The target was a death domain-containing protein from the sponge Amphimedon queenslandica, or possibly one domain of it: MDGKPDMPDLLDWLQELVDWQTFALFLPKMEKHFVAIIDKNKVGDIPAQKIAMYDKWLRVCPEANWGHVIKALEKAKEEELVKKVKKKLGVMESVDESTGMKKL

The starting binder was a nanobody of 123 residues: QVQLQESGGGLVQPGGSLRLSCAASGDFDSVYAVGWYRQAPGHQRELVAVKFSDGGPYYTESVKGRFTISRDNARKMVYLQMNSLKPEDTAVYYCNAIEFPSADEGFVVYQYWGQGTQVTVSS

This is the structural model for those sequences.
Amino acid sequence: MDGKPDMPDLLDWLQELVDWQTFALFLPKMEKHFVAIIDKNKVGDIPAQKIAMYDKWLRVCPEANWGHVIKALEKAKEEELVKKVKKKLGVMESVDESTGMKKL
Amino acid sequence: QVQLQESGGGLVQPGGSLRLSCAASGDFDSVYAVGWYRQAPGHQRELVAVKFSDGGPYYTESVKGRFTISRDNARKMVYLQMNSLKPEDTAVYYCNAIEFPSADEGFVVYQYWGQGTQVTVSS
């Protein structure tokens, strides 16, 4: 949950996210006017809006982590995406070093 | 300001390969992300692949392992290598570029599109 998100994983793991506006408003440092500009900008489709939103968030929130994503998804009532992200993090947090017990 | 021109589409049999090219003109160095979208008749345009200036590529699940996006900044070219093509890959493919102005401009997003190139995988 404390790993840093990157653009490829955000796009892949949140592929099913359609209501990106509500999700974005719950991300730390994401202000209403950033969301409004992206929403009303002449942007062609939801994938492009999501790319712009993720890029803006990662720029304004250098401390961004997957815990922030999960909390925003929970507040946006995106319960299936919460499960998906937690599952992906569990696979990504698999120990490749020592005991098979979680640590890191 | 960026203009994009696709080429390399065509008719191919299932299992075949095509390489799409996208020639850019204008200020390509300022482009943050380049990508390929596709649109089949009666469907919404969908994202296929993206190459970020500072990160690895993204591929939609249905094309992972079959398609490869690349970007050549010196030649101002974007490519999509499409292998193991399937009838469901039939669509018009669009080159896309996303430019972010400087941070001082409040994060306005500029998006540029090519005209599209038809890919038909006949079965």

The site was mostly helical. It offered nonpolar side chains, including the target's M7, P8, L11, P47, I51 and A52, alongside its charged D12, D45, D55, K56 and R59. The nanobody initially met it with two binding loops, CDR2 and CDR3, and several framework residues. Residues are numbered sequentially along each chain, without an antibody numbering scheme, and all mutations were in the binder. Binding was never measured, so every structure and effect described here is a computed prediction.

The first candidate combined F52L in CDR2 with F100I in CDR3. F52 had rested against the target's M7, P8 and L11, and F100 against its A52 and D55. The pair was expected to give a weaker binder than the start and was dropped. No reliable bound arrangement emerged. The smaller side chains may have covered too little surface, but neither mutation could be blamed alone.

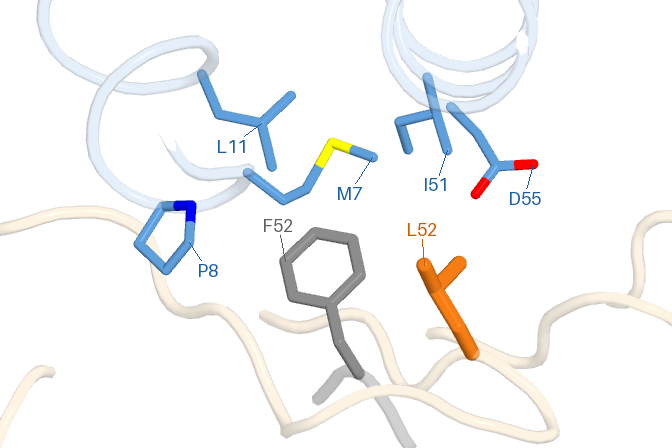
F52L near target M7, P8 and L11, with the old side chain in gray, the new one in orange and target residues in blue. In every panel, a dashed line is a polar contact in that particular model; the text counts only contacts that most of the models share.

I98S changed a CDR3 isoleucine that lay against target I51. This candidate was also expected to bind more weakly than the start. It could not be placed on the target with confidence, so the loss of a useful nonpolar contact to a small, polar serine was only a plausible explanation.

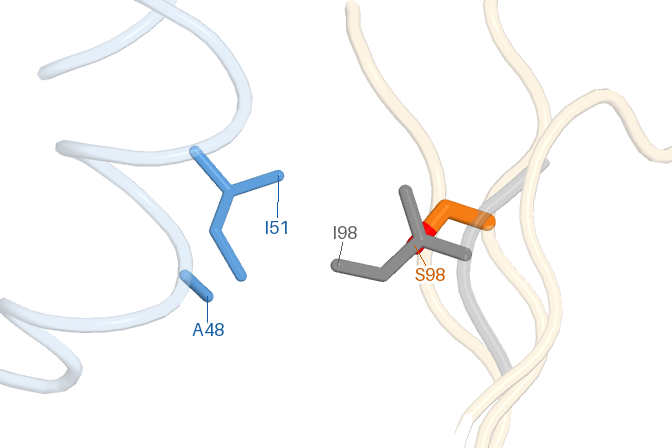
I98S beside target A48 and I51.

Y58F removed the hydroxyl from a CDR2 tyrosine that touched target L11 and D12. Predicted binding was essentially unchanged, and the start remained the running best. Phenylalanine kept the same neighbours, which suggested that the hydroxyl added little.

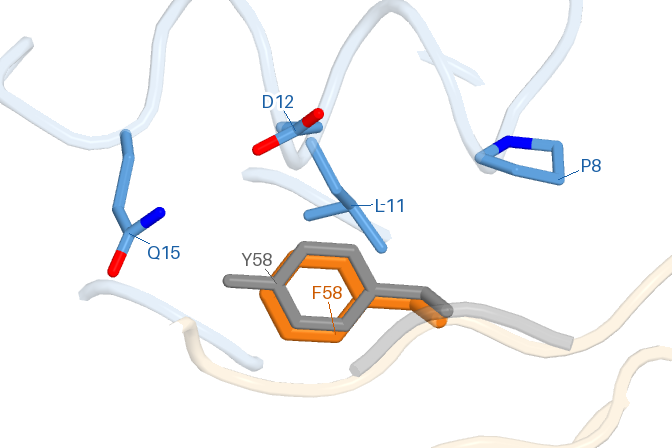
Y58F with target P8, L11, D12 and Q15.

G55Y put a large side chain on a CDR2 position that had no lasting contact with the target. The result was expected to be a much stronger binder and became the running best. The new tyrosine lay against target M7 and L58 and hydrogen-bonded to target D55, probably suiting this spot because it offered both a nonpolar ring and a polar tip. Elsewhere, binder Y32 gained a hydrogen bond to target D55, and binder D54 a salt bridge with target R59. Binder F52 traded target P8 for I51.

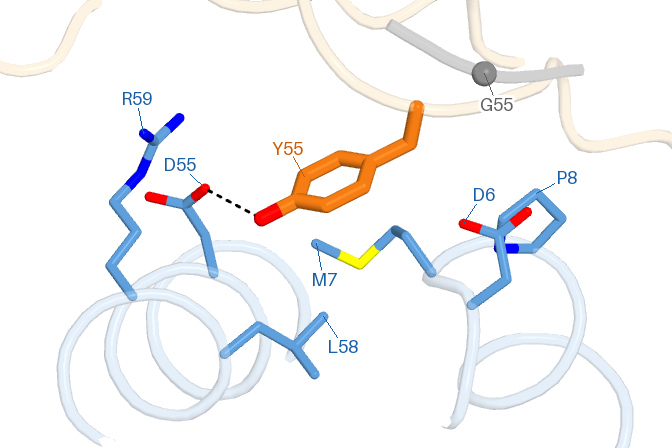
G55Y among target M7, D55, L58 and R59.

On that background, Y58L replaced the ring that now touched target P8, L11 and D12. A weaker binder was predicted, and tyrosine stayed. Leucine reached the same residues, but the salt bridge from binder K64 to target D12 disappeared, as did the hydrogen bond from binder Y55 to target D55. Since phenylalanine had been tolerated, a flat ring here may have helped to seat the surrounding residues.

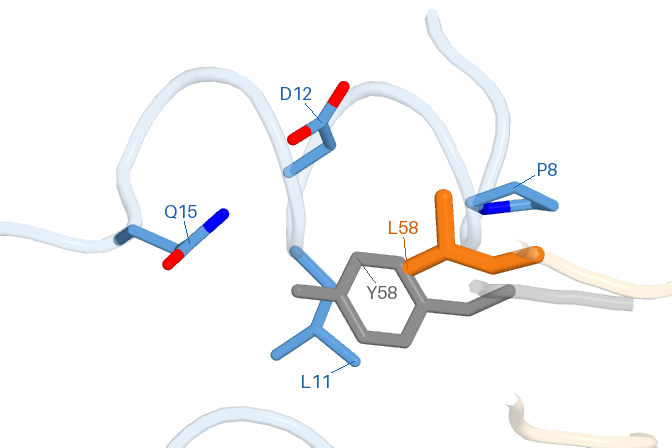
Y58L near target P8, L11 and D12.

F107Y and V109Y were tried together in CDR3. In the running best, F107 touched target I38 and K56, while V109 touched target N41 and shared a backbone hydrogen bond with it. This candidate was expected to be a stronger binder, and both mutations were carried forward. Y107 kept the old contacts and gained a backbone hydrogen bond with target N41, while Y109 settled against target A52. The loop probably fitted the helices more closely, though the credit could not be divided.

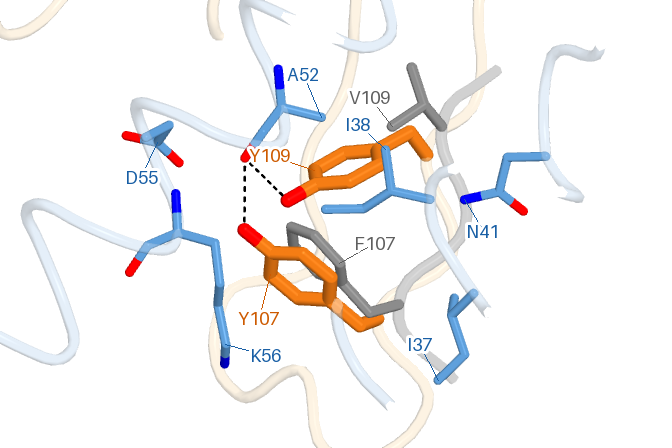
F107Y and V109Y with target I38, N41, A52 and K56.

Y109S then removed the ring that lay on target A52. The expectation was a weaker binder than the running best, so Y109 was retained. Serine formed a hydrogen bond to target N41 but no longer covered the alanine. A polar contact, which must compete with water, apparently did not repay the lost packing.

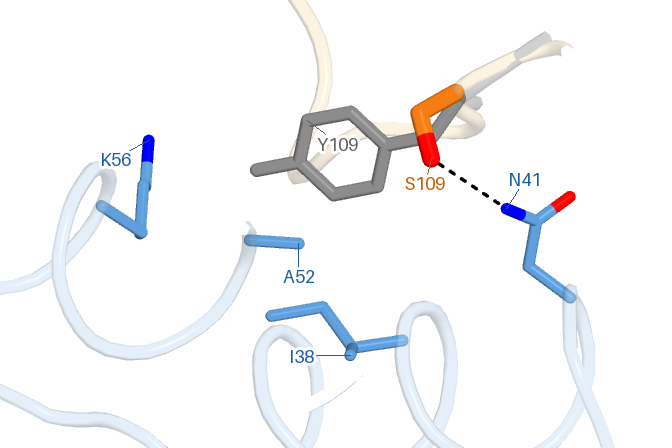
Y109S near target N41 and A52.

Another CDR3 candidate paired I98L with P101E. I98 by now only grazed target I51, and P101 had no persistent contact. Together they were expected to make a stronger binder, which became the running best. L98 rested on target A48, whereas E101 still had no regular partner. Further along, binder A103 and D104 gained backbone hydrogen bonds with target R59, and binder E105 a salt bridge with target K56. In exchange, the links from binder D54 to target R59 and from binder Y55 to target D55 were lost. Either mutation, or both, may have let the loop settle differently.

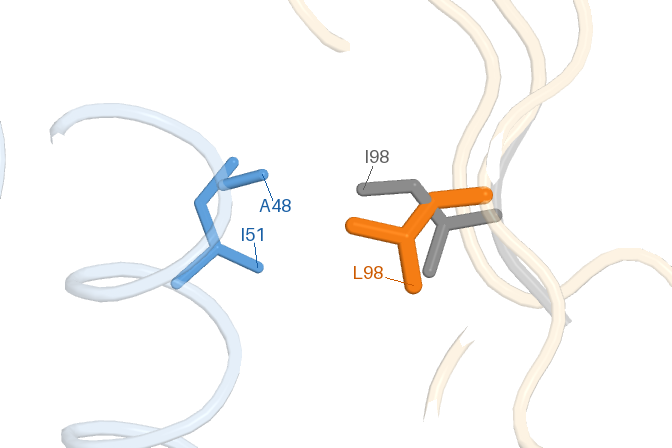
I98L beside target A48 and I51.

F52L was next tested alone, at a point when the phenylalanine spanned target M7, L11 and I51. It was expected to give a much weaker binder and was not kept. Leucine reached only target M7, and binder D104 and E105 lost their bonds to target R59 and K56. The broad ring probably bridged this nonpolar patch and helped to position the whole nanobody.

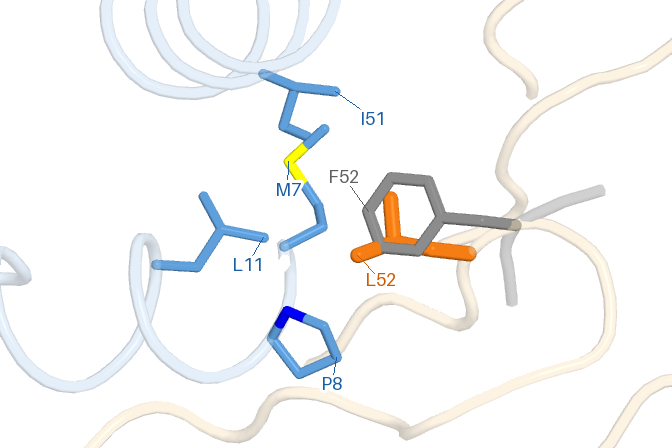
F52L with target M7, L11 and I51.

Y107W enlarged a ring that sat among target F34, I37, I38 and K56. Predicted binding was weaker than for the running best. Tryptophan touched target K56 and R59 but left the nonpolar cluster, and the CDR3 backbone bonds to target R59 were lost. The larger ring probably could not fit where tyrosine had.

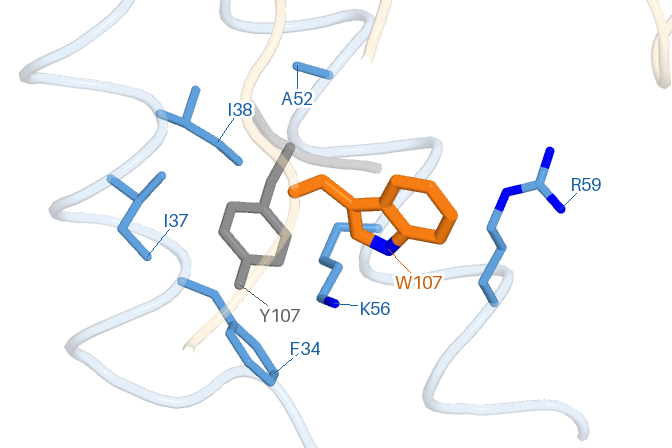
Y107W among target F34, I37, I38, K56 and R59.

Y107F took only the hydroxyl from that same tyrosine, restoring the starting residue. This too was expected to be a weaker binder, and Y107 stayed. Phenylalanine held on to target I38 and K56 but lost F34 and I37, and the backbone bonds to target R59 again disappeared. Tyrosine seemed to have a reach and shape that neither alternative matched, although no hydrogen bond from its hydroxyl explained the preference.

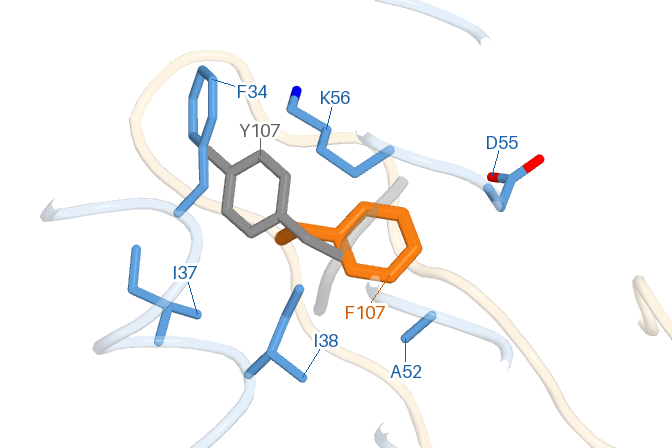
Y107F with target F34, I37, I38 and K56.

Y32S and F52G removed aromatic rings from CDR1 and CDR2. Y32 had leaned on target D55 and hydrogen-bonded to it, and F52 had covered target M7, L11 and I51. A much weaker binder was expected, and the pair was discarded. Neither replacement kept a lasting contact. Losing F52 could have been enough to explain this, so the cost of Y32S remained unknown.

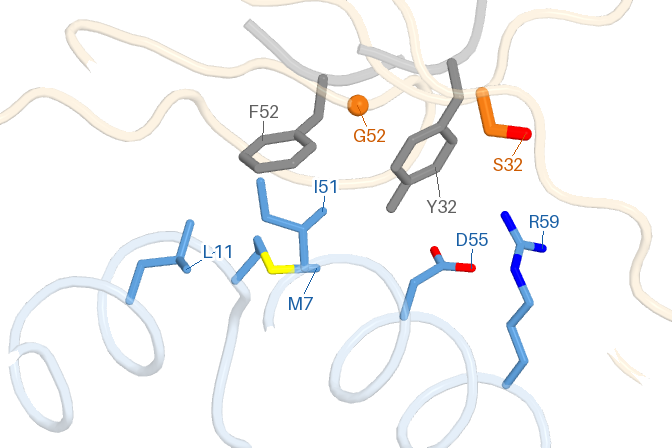
F52G and Y32S near target M7, L11, I51 and D55.

P57D came with L98V. The CDR2 proline had only brushed target P8, while the leucine had rested on target A48. Compared with the running best, this was expected to be a far weaker binder. D57 stayed at the margin of target P8, V98 made no steady contact, and binder Y37 lost its hold on target P47. Valine may have been too short, or proline may have been needed to shape CDR2.

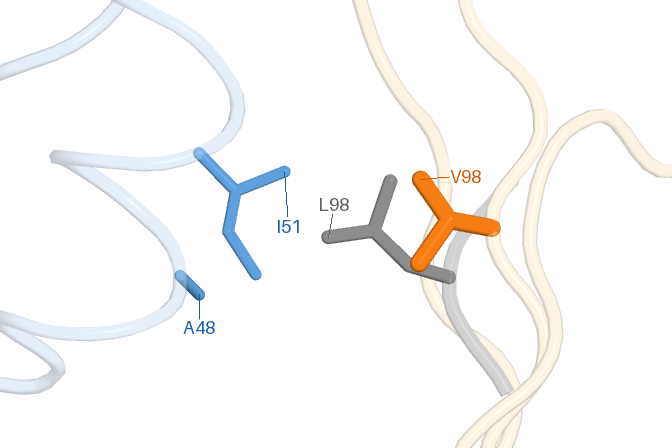
L98V beside target A48 and I51.

F52N and D104Q changed the ring over target M7, L11 and I51 and a residue with a backbone hydrogen bond to target R59. Predicted binding fell sharply, leaving the running best in place. Neither new residue engaged the target consistently. Polar asparagine was probably a poor match for the nonpolar patch, in line with the other replacements of F52, though D104Q may have added to the loss.

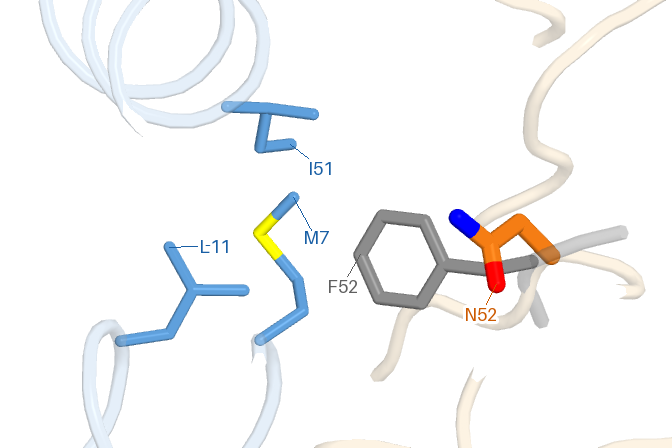
F52N with target M7, L11 and I51.

V50R introduced a long, charged side chain where a CDR2 valine had lightly touched target I51. The candidate was expected to be a much weaker binder and was set aside. Arginine likewise only skimmed that residue and found no salt bridge, while binder Y37 and L98 lost target P47 and A48, respectively. Its bulk and unpaired charge may have pushed the neighbouring surfaces apart.

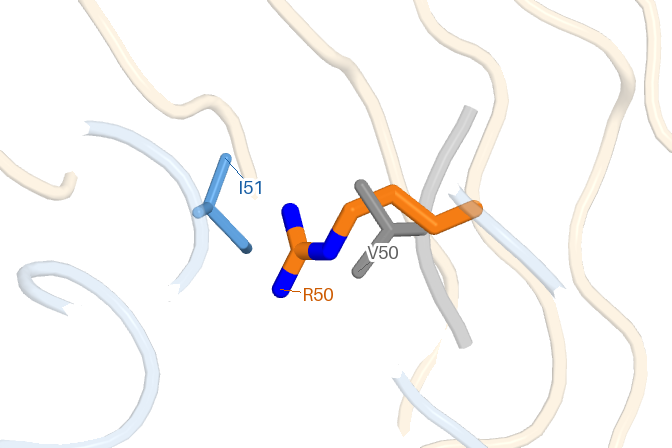
V50R next to target I51.

Y55W was combined with D104P. The tyrosine had touched target M7, P8 and L58, and the aspartate had shared a backbone hydrogen bond with target R59. The prediction was for a weaker binder than the running best. Tryptophan kept the tyrosine's contacts and added target D6, but P104 had no stable partner, and binder A103 and E105 lost their bonds to target R59 and K56. Proline, which restricts the backbone and lacks an amide hydrogen, may have disturbed CDR3. The effect of tryptophan alone was unresolved.

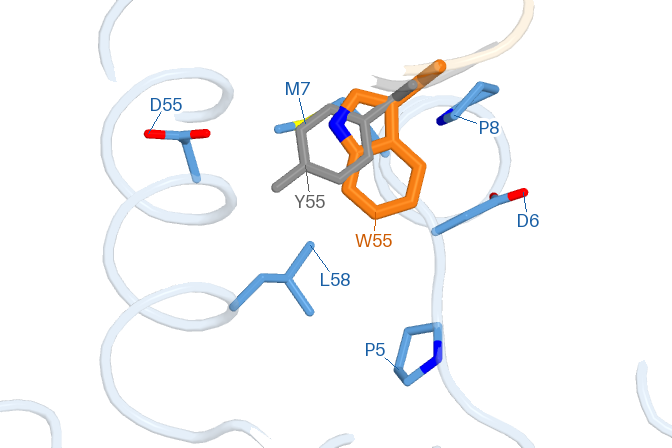
Y55W among target D6, M7, P8 and L58.

Y58L was tried again on the current running best, where the tyrosine still touched target P8, L11 and D12. This time a much weaker binder was expected, and it was again dropped. Leucine preserved those neighbours, but binder F52 lost target L11 and binder Y37 lost target P47. As before, the ring seemed to matter through its effect on how the rest of the interface sat.

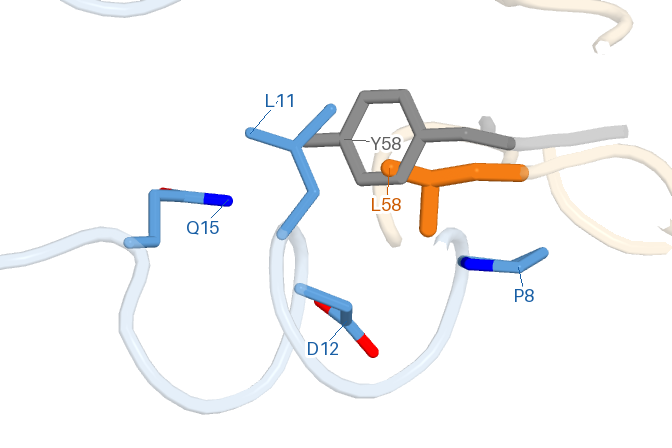
Y58L with target P8, L11, D12 and Q15.

G56I added a branched side chain to a CDR2 glycine that just reached target P8. It was expected to bind far more weakly, so glycine was kept. Isoleucine made no fuller contact, and CDR3 lost its backbone bonds to target R59 and its salt bridge with target K56, despite new hydrogen bonds from binder Y107. The local contacts did not explain the result, but CDR2 may have needed a backbone conformation that glycine adopts easily.

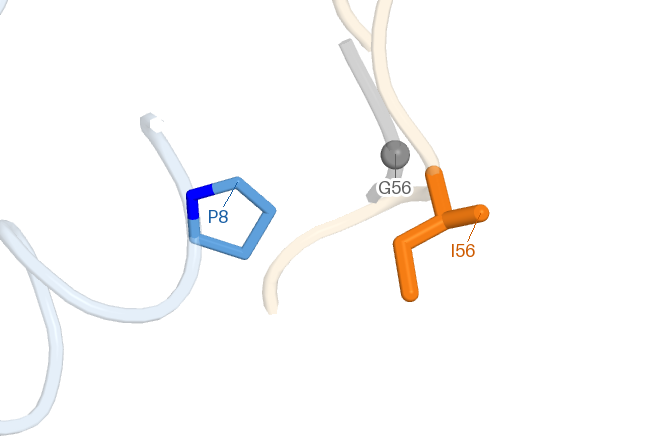
G56I next to target P8.

A103D was paired with Y107F. A103 had shared a backbone hydrogen bond with target R59, and Y107 had lain against target F34, I37, I38 and K56. The combination was expected to be a weaker binder and was not adopted. D103 found no lasting partner, even with a target arginine nearby. F107 touched target I38, A52 and K56 but again missed F34 and I37. Because Y107F alone had been unfavorable, the aspartate's share was unclear.

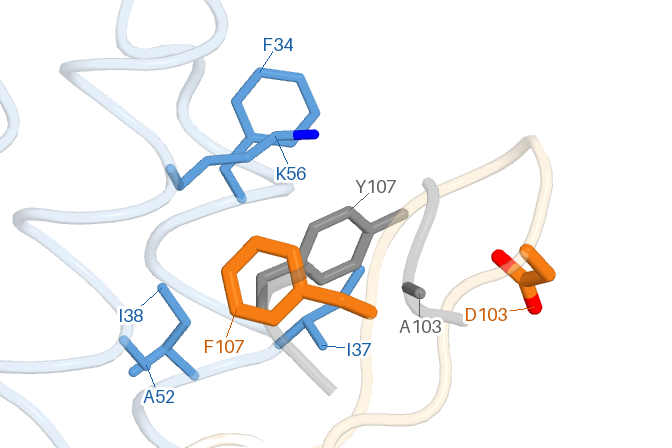
Y107F and A103D with target F34, I37, I38, A52 and K56.

The best design overall carried G55Y, I98L, P101E, F107Y and V109Y, and was expected to be a much stronger binder than the start, with a confidently modelled interface. Its sequence was: QVQLQESGGGLVQPGGSLRLSCAASGDFDSVYAVGWYRQAPGHQRELVAVKFSDYGPYYTESVKGRFTISRDNARKMVYLQMNSLKPEDTAVYYCNALEFESADEGYVYYQYWGQGTQVTVSS

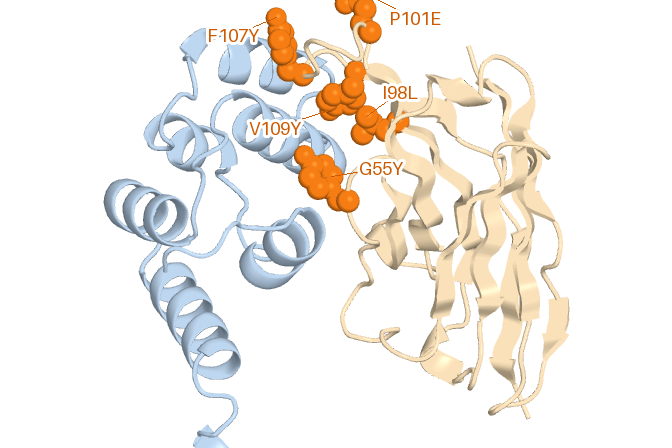
The whole final complex, with the target in pale blue, the binder in pale orange and the side chains that differ from the start as orange spheres.

The predictions favored a binder that laid aromatic rings over this target's nonpolar patches. In CDR2, that meant phenylalanine at 52 across target M7, L11 and I51, tyrosine at 55 against target M7, P8 and L58, and tyrosine or phenylalanine at 58 beside target L11 and D12. In CDR3, they favored tyrosine at 107 for target F34, I37 and I38, and tyrosine over serine at 109 near target A52. Position 98 appeared to need a sizeable nonpolar side chain, with leucine preferred when accompanied by E101.

Polar contacts surrounded this packing in the favored design. Binder residues 103 to 105 bonded to target K56 and R59, binder Y32 to target D55, and binder K64 to target D12, though their separate contributions were not tested. The predictions argued against smaller or polar residues at binder positions 52 and 98, leucine at 58, other rings at 107, arginine at 50 and isoleucine in place of the glycine at 56. They also suggested caution with mutations that could reshape either loop, since a change at one position often cost contacts well away from it.